A tyrosine on one strand of the target, a peptidyl-prolyl cis-trans isomerase from Capnocytophaga canimorsus, offers a binder both an aromatic face and a hydroxyl group. The binder here is a 116-residue nanobody. Its structures and every outcome below come from computation, and none from experiment.

Target sequence: MNTYVDSEHGFKYHYIRQNPEATYTAKFGDIVTYTYGITNLEGKTIYEITPTPLVYYVDKEELFYGLRTALKILKENETARFFFPSEIAFGYHGDKNKIGSNQPIIVEVTVLKIEKEEKSTSENQQ

Starting nanobody: QVQLQESGGGLVQAGGSLRLSCVASGRTFSKYQSVWFRQAPGKERKFVAAIRLRATLYAESVKGRFTISRDNAKNTVHLQMNSLKPEDTAVYYCHSFLALNFEQYWGKGTQVTVSS

Here is the predicted structure of the unmutated complex.
């Protein structure tokens, strides 16, 4: 009934869409294709869901801690809403744009695809 | 001053090829995801292709026909468009995105017209 999850990383999340057929979560060096958007705690949009799928090389690139962790929690074709206190997000400094100092955020993340190893990033097309 | 400038559009017959380029100035874009979008008259802007480092993504409608590539030394992204069809007719936009801080930039677009 209740799908809220307390993570070990200092935030809560709940699934909007689960994929029970999937079992794999991203590991170091994997390539995650995802989208996300950000609201405040009142549900008002700060950043719309990204206009294109984004690519993240797991733990080889910088992302704010909450998002980096979220992309290792979700399986392929899953969507969840993450409640990040500011220290898990943009902290004291904010993002120097629409997210201010010490602002908690809600982030809706969808993982579209997880690709293992280097060959899945090959310039050779399928 | 960050700017994205597309070039390489034009009129081409169905079955033909075009190569689009997007040159970025004012900043090195090696850490950004580069994206091509297109917008046909009266339609919403649609995703075409994206590249981040060595990873590439393609819309299903262009897979196998279009190839995105990137020359970091020239701060340039290319879209090689082969086997063009009339439905590929659109204004093609270059887009750069950095997820770390939601930083993004759009080009002004270049027209591609594919005649039958």
């Amino acid at each position: 009934m209740n799908t809220y999850v307390d993570s070990e990383h200092g935030f809560k999340y709940h699934y909007i869409r689960q994929n029970p057929e999937a079992t794999y979560t991203a590991k170091f060096g994997d390539i995650v294709t995802y989208t996300y958007g950000i609201t405040n705690l009142e549900g008002k949009t700060i950043y719309e869901i990204t206009p294109t799928p984004l690519v993240y090389y797991v733990d080889k690139e910088e992302l704010f801690y909450g998002l980096r962790t979220a992309l290792k929690i979700l399986k392929e074709n899953e969507t969840a809403r993450f409640f990040f206190p500011s220290e898990i997000a943009f902290g004291y400094h904010g993002d120097k744009n629409k997210i201010g100092s010490n602002q908690p955020i809600i982030v809706e993340v969808t993982v579209l695809k997880i690709e293992k190893e280097e060959k899945s990033t090959s310039e050779n097309q399928q | 001053q960050v700017q994205l400038q597309e070039s390489g559009g034009g009129l081409v017959q169905a079955g033909g090829s075009l190569r689009l380029s997007c040159v970025a100035s004012g900043r090195t874009f090696s850490k950004y995801q580069s994206v091509w979008f297109r917008q046909a008259p009266g339609k919403e802007r649609k995703f075409v292709a994206a590249i981040r480092l060595r990873a590439t993504l393609y819309a299903e409608s262009v897979k196998g026909r279009f190839t995105i590539s990137r020359d970091n030394a020239k701060n340039t992204v290319h879209l090689q468009m082969n086997s063009l069809k009339p439905e590929d007719t659109a204004v093609y936009y270059c887009h750069s995105f950095l997820a770390l801080n939601f930083e993004q930039y759009w080009g002004k677009g270049t027209q591609v017209t594919v005649s039958s």

Residues are numbered sequentially along each chain, without an antibody scheme. The nanobody's CDR3 loop meets that tyrosine, Tyr36, while CDR1, CDR2 and nearby framework residues lie along target Pro51 to Tyr57. Each design is compared with the parent sequence, the best one so far, and all mutations are in the binder.

Problem: Classify the predicted effect of Phe29Leu in CDR1 with Phe102Thr in CDR3 on affinity: enhancing, neutral or detrimental?

Solution: Detrimental. Phe29 has no lasting contact, but Phe102 rests against target Tyr36, Ile38, Tyr47 and Thr50. The variant cannot be placed reliably. Losing the latter ring is the likelier cause, though the pair does not isolate it.

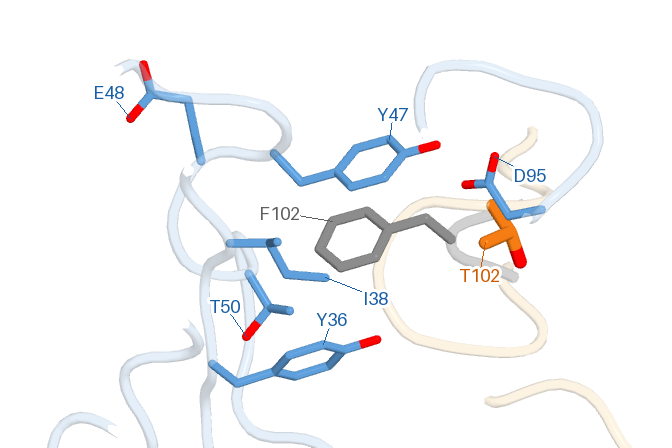
Phe102Thr is overlaid on the earlier pose near target Tyr36, Ile38 and Tyr47, with the old side chain gray, the new one orange and the target blue. Here and below, any dashes link polar atoms that lie close in one sampled model; a bond that most other predictions lack is treated as absent in the text.

Problem: Describe the change in predicted affinity from Phe97Ser and Ala99Ser in CDR3.

Solution: It falls sharply. Phe97 covers target Leu54, and the Ala99 backbone hydrogen-bonds to target Tyr36. With the serines, no dependable pose emerges, perhaps because a small polar group cannot shield the leucine.

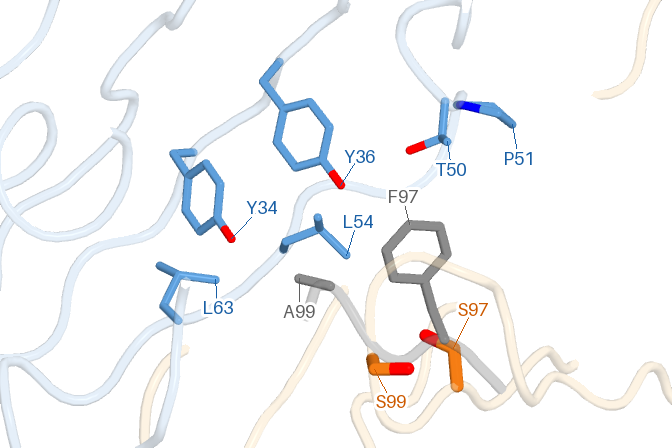
Phe97Ser and Ala99Ser appear with target Tyr36, Thr50 and Leu54.

Problem: Would you expect Phe97Leu alone to loosen the binder's modelled hold?

Solution: Yes, greatly. Leucine is still hydrophobic, yet the binder's placement becomes uncertain. The site beside target Leu54 seems to need the size or flatness of a ring.

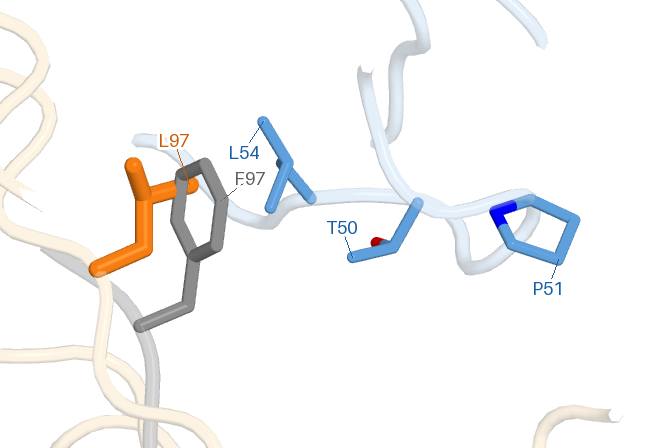
Phe97Leu is shown beside target Thr50, Pro51 and Leu54.

Problem: For predicted binding, is Phe102Leu an upgrade or a downgrade?

Solution: A downgrade. The ring against target Tyr36 and Tyr47 is gone, and no trustworthy pose remains. A smaller, branched hydrophobe apparently substitutes poorly, and the starting nanobody is still the parent sequence.

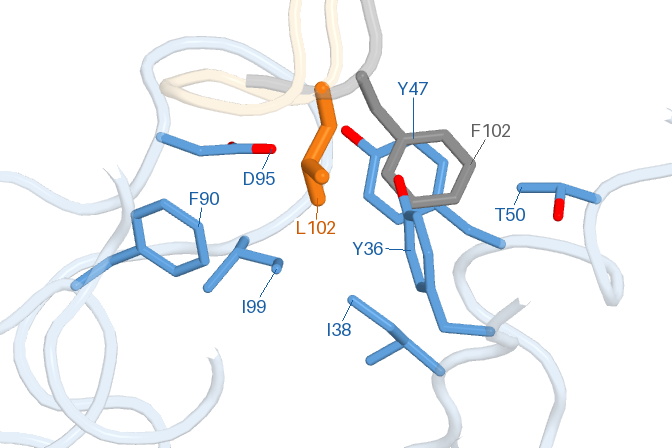
Phe102Leu is drawn among target Tyr36, Ile38 and Tyr47.

Problem: Rate Phe102Gln for predicted binding: helps, hurts or neutral?

Solution: It helps greatly, and this design becomes the parent sequence. Glutamine still lies against target Tyr36 and Tyr47, and adds a hydrogen bond to Tyr36 that a phenyl ring cannot make. Binder Phe97 now reaches Tyr36 too. These tyrosines appear to suit a partner that can both pack and hydrogen-bond.

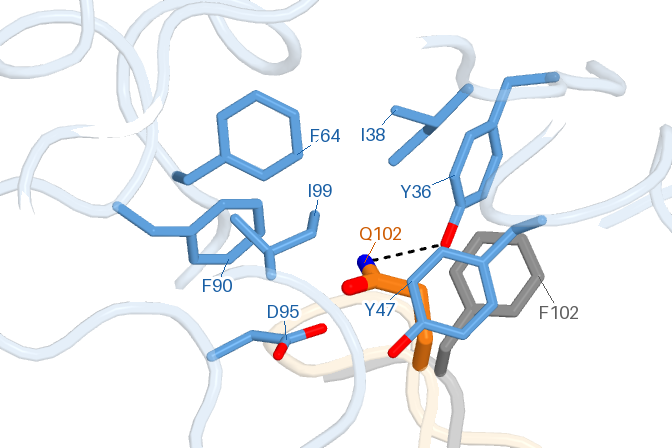
Phe102Gln appears with target Tyr36, Ile38, Tyr47 and Phe90.

Problem: Are Leu53Glu and Leu57Phe in CDR2 together enhancing, neutral or detrimental to computed affinity?

Solution: Strongly detrimental. Leu53 leans on target Tyr57, and Leu57 on target Thr33, Pro53 and Val55. The variant has no reliable pose, which could reflect the new charge, the added bulk or both.

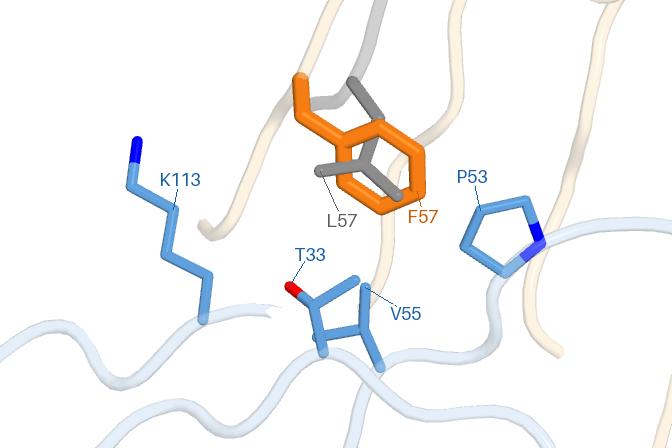
Leu57Phe is shown near target Thr33, Pro53 and Val55.

Problem: How does predicted affinity change with Arg52His and Leu53Val in CDR2?

Solution: It rises, and both mutations join the parent sequence. Arg52 touches target Val55, makes a backbone hydrogen bond to Tyr57 and forms a salt bridge with Glu61. His52 nestles against all three, hydrogen-bonding to Glu61 and the Val55 backbone. Val53 keeps the Tyr57 contact. Elsewhere, binder Gln102 gains target Ile38, while binder Leu57 loses Thr33. The compact polar ring may fit more closely, but neither mutation is tested alone.

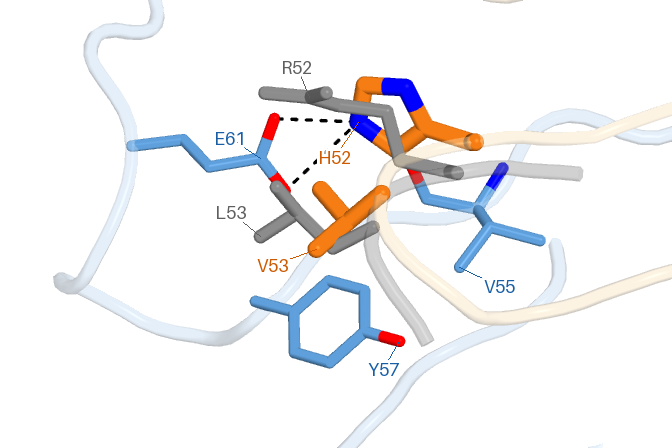
Arg52His and Leu53Val are drawn with target Val55, Tyr57 and Glu61.

Problem: Would you expect Phe29Leu with Val53Arg to loosen the predicted hold?

Solution: No, it is about the same, so the parent sequence stays. Position 29 remains out of steady contact. Arginine lies against target Tyr57 as valine does, plausibly using its hydrocarbon stem, although binder His52 loses its bond to the target Val55 backbone.

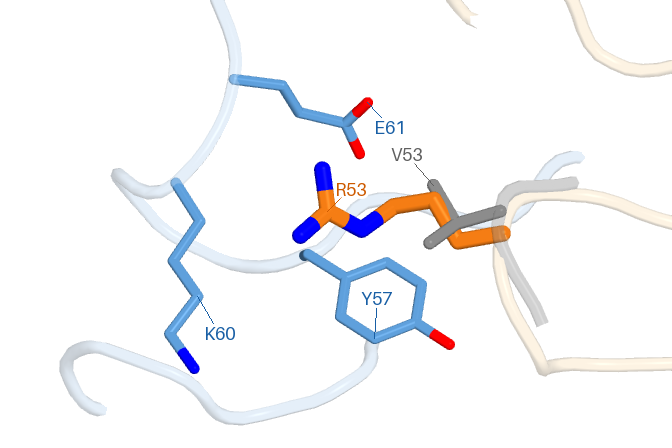
Val53Arg appears beside target Tyr57, Lys60 and Glu61.

Problem: Is Arg54Trp in CDR2 with Asn101Glu in CDR3 a predicted upgrade or downgrade?

Solution: A large downgrade, with no convincing pose. Arg54 only grazes target Tyr57 and Gln126, and Asn101 only brushes target Tyr47, Phe90 and Asp95. Such light contacts do not explain the loss, though glutamate might repel Asp95.

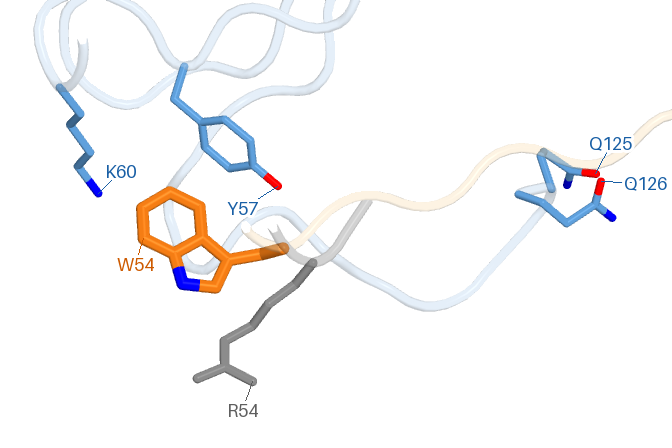
Arg54Trp is shown with target Tyr57, Lys60 and Gln126.

Problem: Does Leu57Phe with Phe97Thr help, hurt or leave modelled binding alone?

Solution: It hurts badly. In the parent sequence, Leu57 touches target Pro53, and Phe97 spans target Tyr36, Thr50 and Leu54. The variant's position is unresolved. Threonine is probably too small to span that patch, but either mutation could contribute.

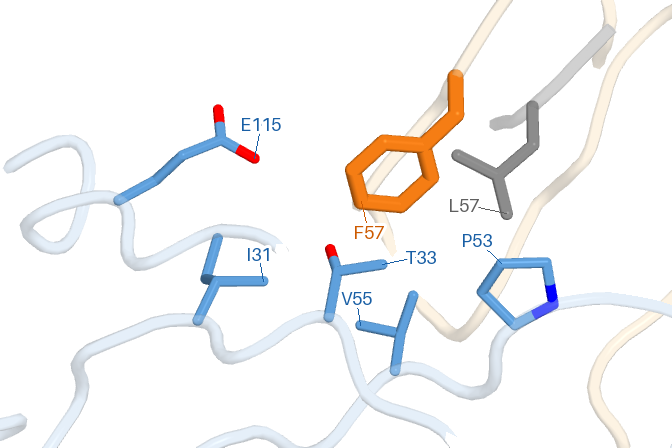
Leu57Phe is drawn near target Thr33, Pro53 and Val55.

Problem: Classify the predicted effect of Leu100Arg and Gln102Leu in CDR3: enhancing, neutral or detrimental?

Solution: Highly detrimental. Leu100 contacts target Glu62 and Leu63, whereas arginine forms a salt bridge with Glu62 and gives up Leu63. Leu102 stays against target Tyr36 but lacks the hydrogen bond. Binder His52, Ala55 and Ala99 also shed contacts, and the new charge pair apparently cannot compensate.

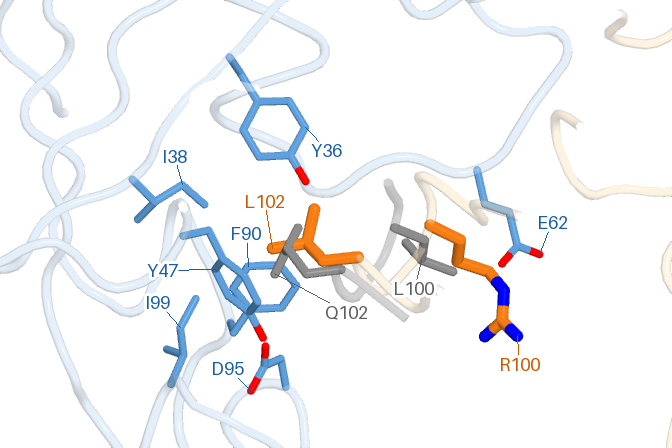
Leu100Arg and Gln102Leu appear with target Tyr36, Tyr47, Glu62 and Phe90.

Problem: Describe what Gln102Glu does to predicted affinity.

Solution: It falls steeply, and the pose becomes unreliable. Glutamate has nearly glutamine's shape, but it is charged and lacks the amide's hydrogen-bond donor. A negative charge is probably costly among target Tyr36, Ile38, Tyr47 and Phe90, with Asp95 nearby.

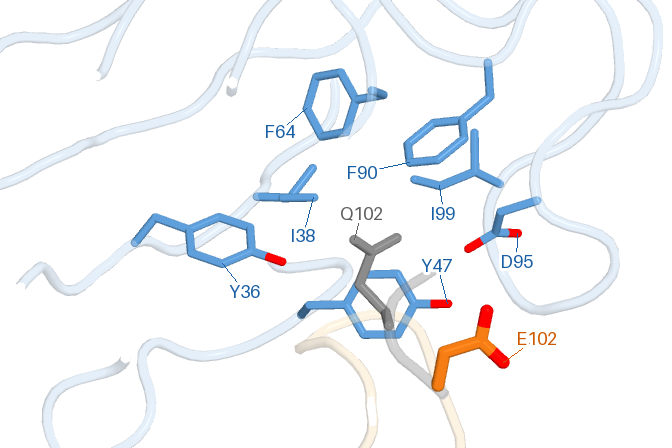
Gln102Glu is shown among target Tyr36, Tyr47, Phe90 and Asp95.

Problem: Would you expect Leu100Arg with Asn101Tyr to loosen the computed hold?

Solution: Yes, by a lot. Arginine again exchanges target Leu63 for a salt bridge with Glu62, and Tyr101 merely skims target Asp95. Binder Phe47 and Leu57 gain contacts, but Ala99 and Gln102 stop packing against target Tyr36, and His52 loses its bond to the target backbone. Suspicion falls on Leu100Arg, although it is not isolated.

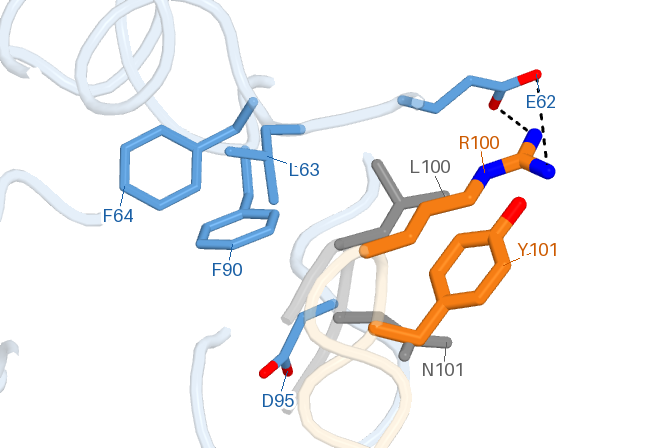
Leu100Arg and Asn101Tyr are drawn with target Glu62, Leu63 and Asp95.

Problem: For modelled binding, is Val53Leu with Arg54Gln an upgrade or a downgrade?

Solution: Neither; it is a sideways move and is not carried forward. Leu53 reaches target Glu61 as well as Tyr57, and the Gln54 backbone hydrogen-bonds to Tyr57. Binder His52 loses its bond to target Val55, so gains and losses may cancel.

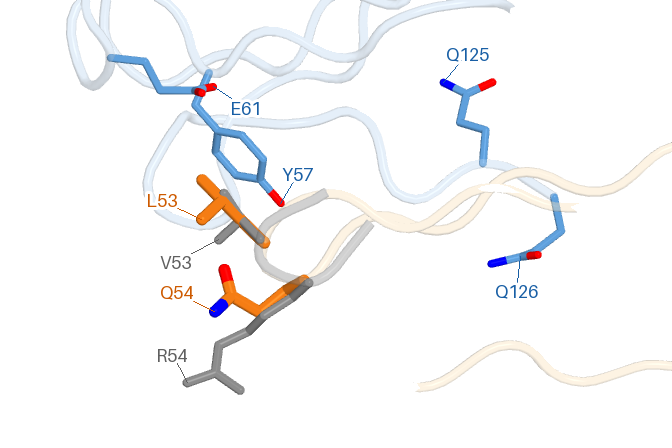
Val53Leu and Arg54Gln appear near target Tyr57, Glu61 and Gln126.

Problem: Rate Gln33Asn in CDR1 with Val53Thr for expected binding: helps, hurts or neutral?

Solution: It hurts severely, leaving no credible pose. Gln33 touches target Leu54 and hydrogen-bonds to the backbone of Pro53 and Val55. Asparagine, one carbon shorter, may not reach. Threonine also brings a hydroxyl toward target Tyr57, so the blame cannot be assigned.

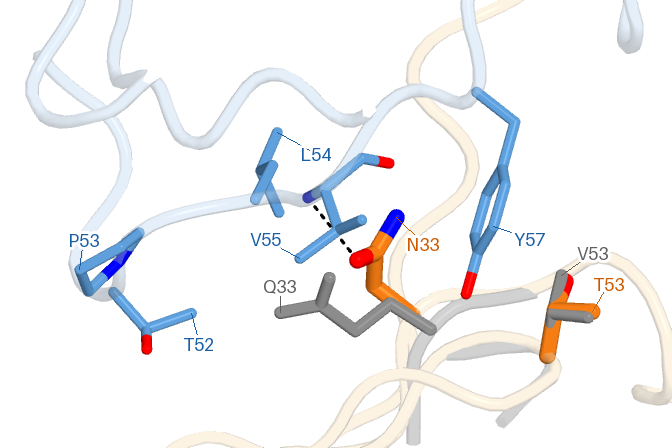
Gln33Asn and Val53Thr are shown along target Pro53, Leu54, Val55 and Tyr57.

Problem: Classify His52Ile with Leu57Phe: enhancing, neutral or detrimental to predicted affinity?

Solution: Very detrimental. An isoleucine side chain cannot reproduce histidine's hydrogen bonds to target Val55 and Glu61, and the binder is no longer placed with confidence. However, Leu57Phe appears only in designs that fare poorly, so it may share responsibility.

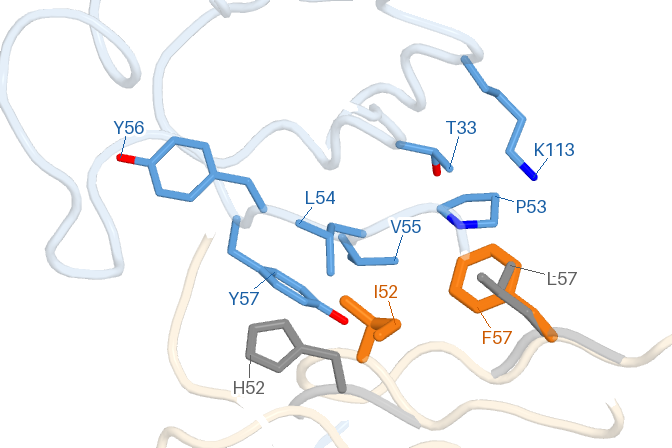
His52Ile and Leu57Phe are overlaid on the earlier pose beside target Pro53, Val55 and Tyr57.

Problem: Describe the change in predicted affinity from Thr28Ser and Phe29Leu in CDR1.

Solution: It holds about steady. Neither position engages the target consistently, before or after, which probably explains the tolerance. The parent sequence is retained.

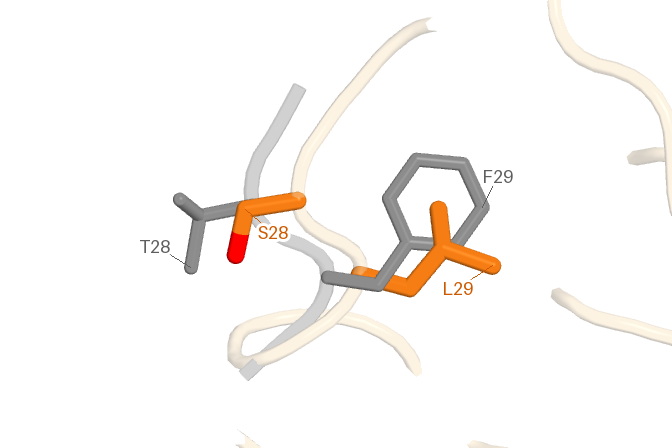
Thr28Ser and Phe29Leu are shown with no target residue close enough to draw.

The best design overall carries Arg52His, Leu53Val and Phe102Gln. It is predicted to bind far better than the start, with moderate confidence in its modelled interface.

Final nanobody: QVQLQESGGGLVQAGGSLRLSCVASGRTFSKYQSVWFRQAPGKERKFVAAIHVRATLYAESVKGRFTISRDNAKNTVHLQMNSLKPEDTAVYYCHSFLALNQEQYWGKGTQVTVSS

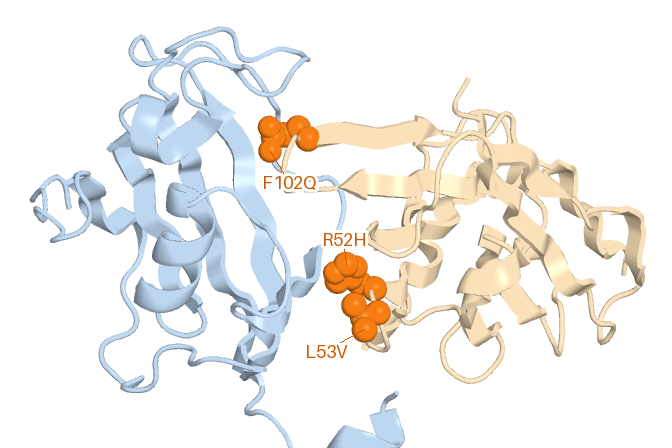
The whole final complex shows the target in pale blue, the binder in pale orange, and Arg52His, Leu53Val and Phe102Gln as orange spheres.

The predictions favor a binder that combines packing with well-placed hydrogen bonds. The clearest preferences are in CDR3: a neutral glutamine at 102 to bond with target Tyr36, and phenylalanine at 97 to cover target Tyr36, Thr50 and Leu54. Paired mutations suggest keeping glutamine at 33 to reach the target backbone, histidine at 52 beside target Val55 and Glu61, and leucines at 57 and 100. Binder position 53 accepts valine, leucine or arginine against target Tyr57, and positions 28 and 29 tolerate modest changes.

The predictions argue against shrinking Phe97 or putting leucine or glutamate at 102. Less certainly, they disfavor threonine at 102, a shorter side chain at 33, isoleucine at 52, phenylalanine at 57, tryptophan at 54 combined with glutamate at 101, and trading the hydrophobic contact at 100 for a salt bridge.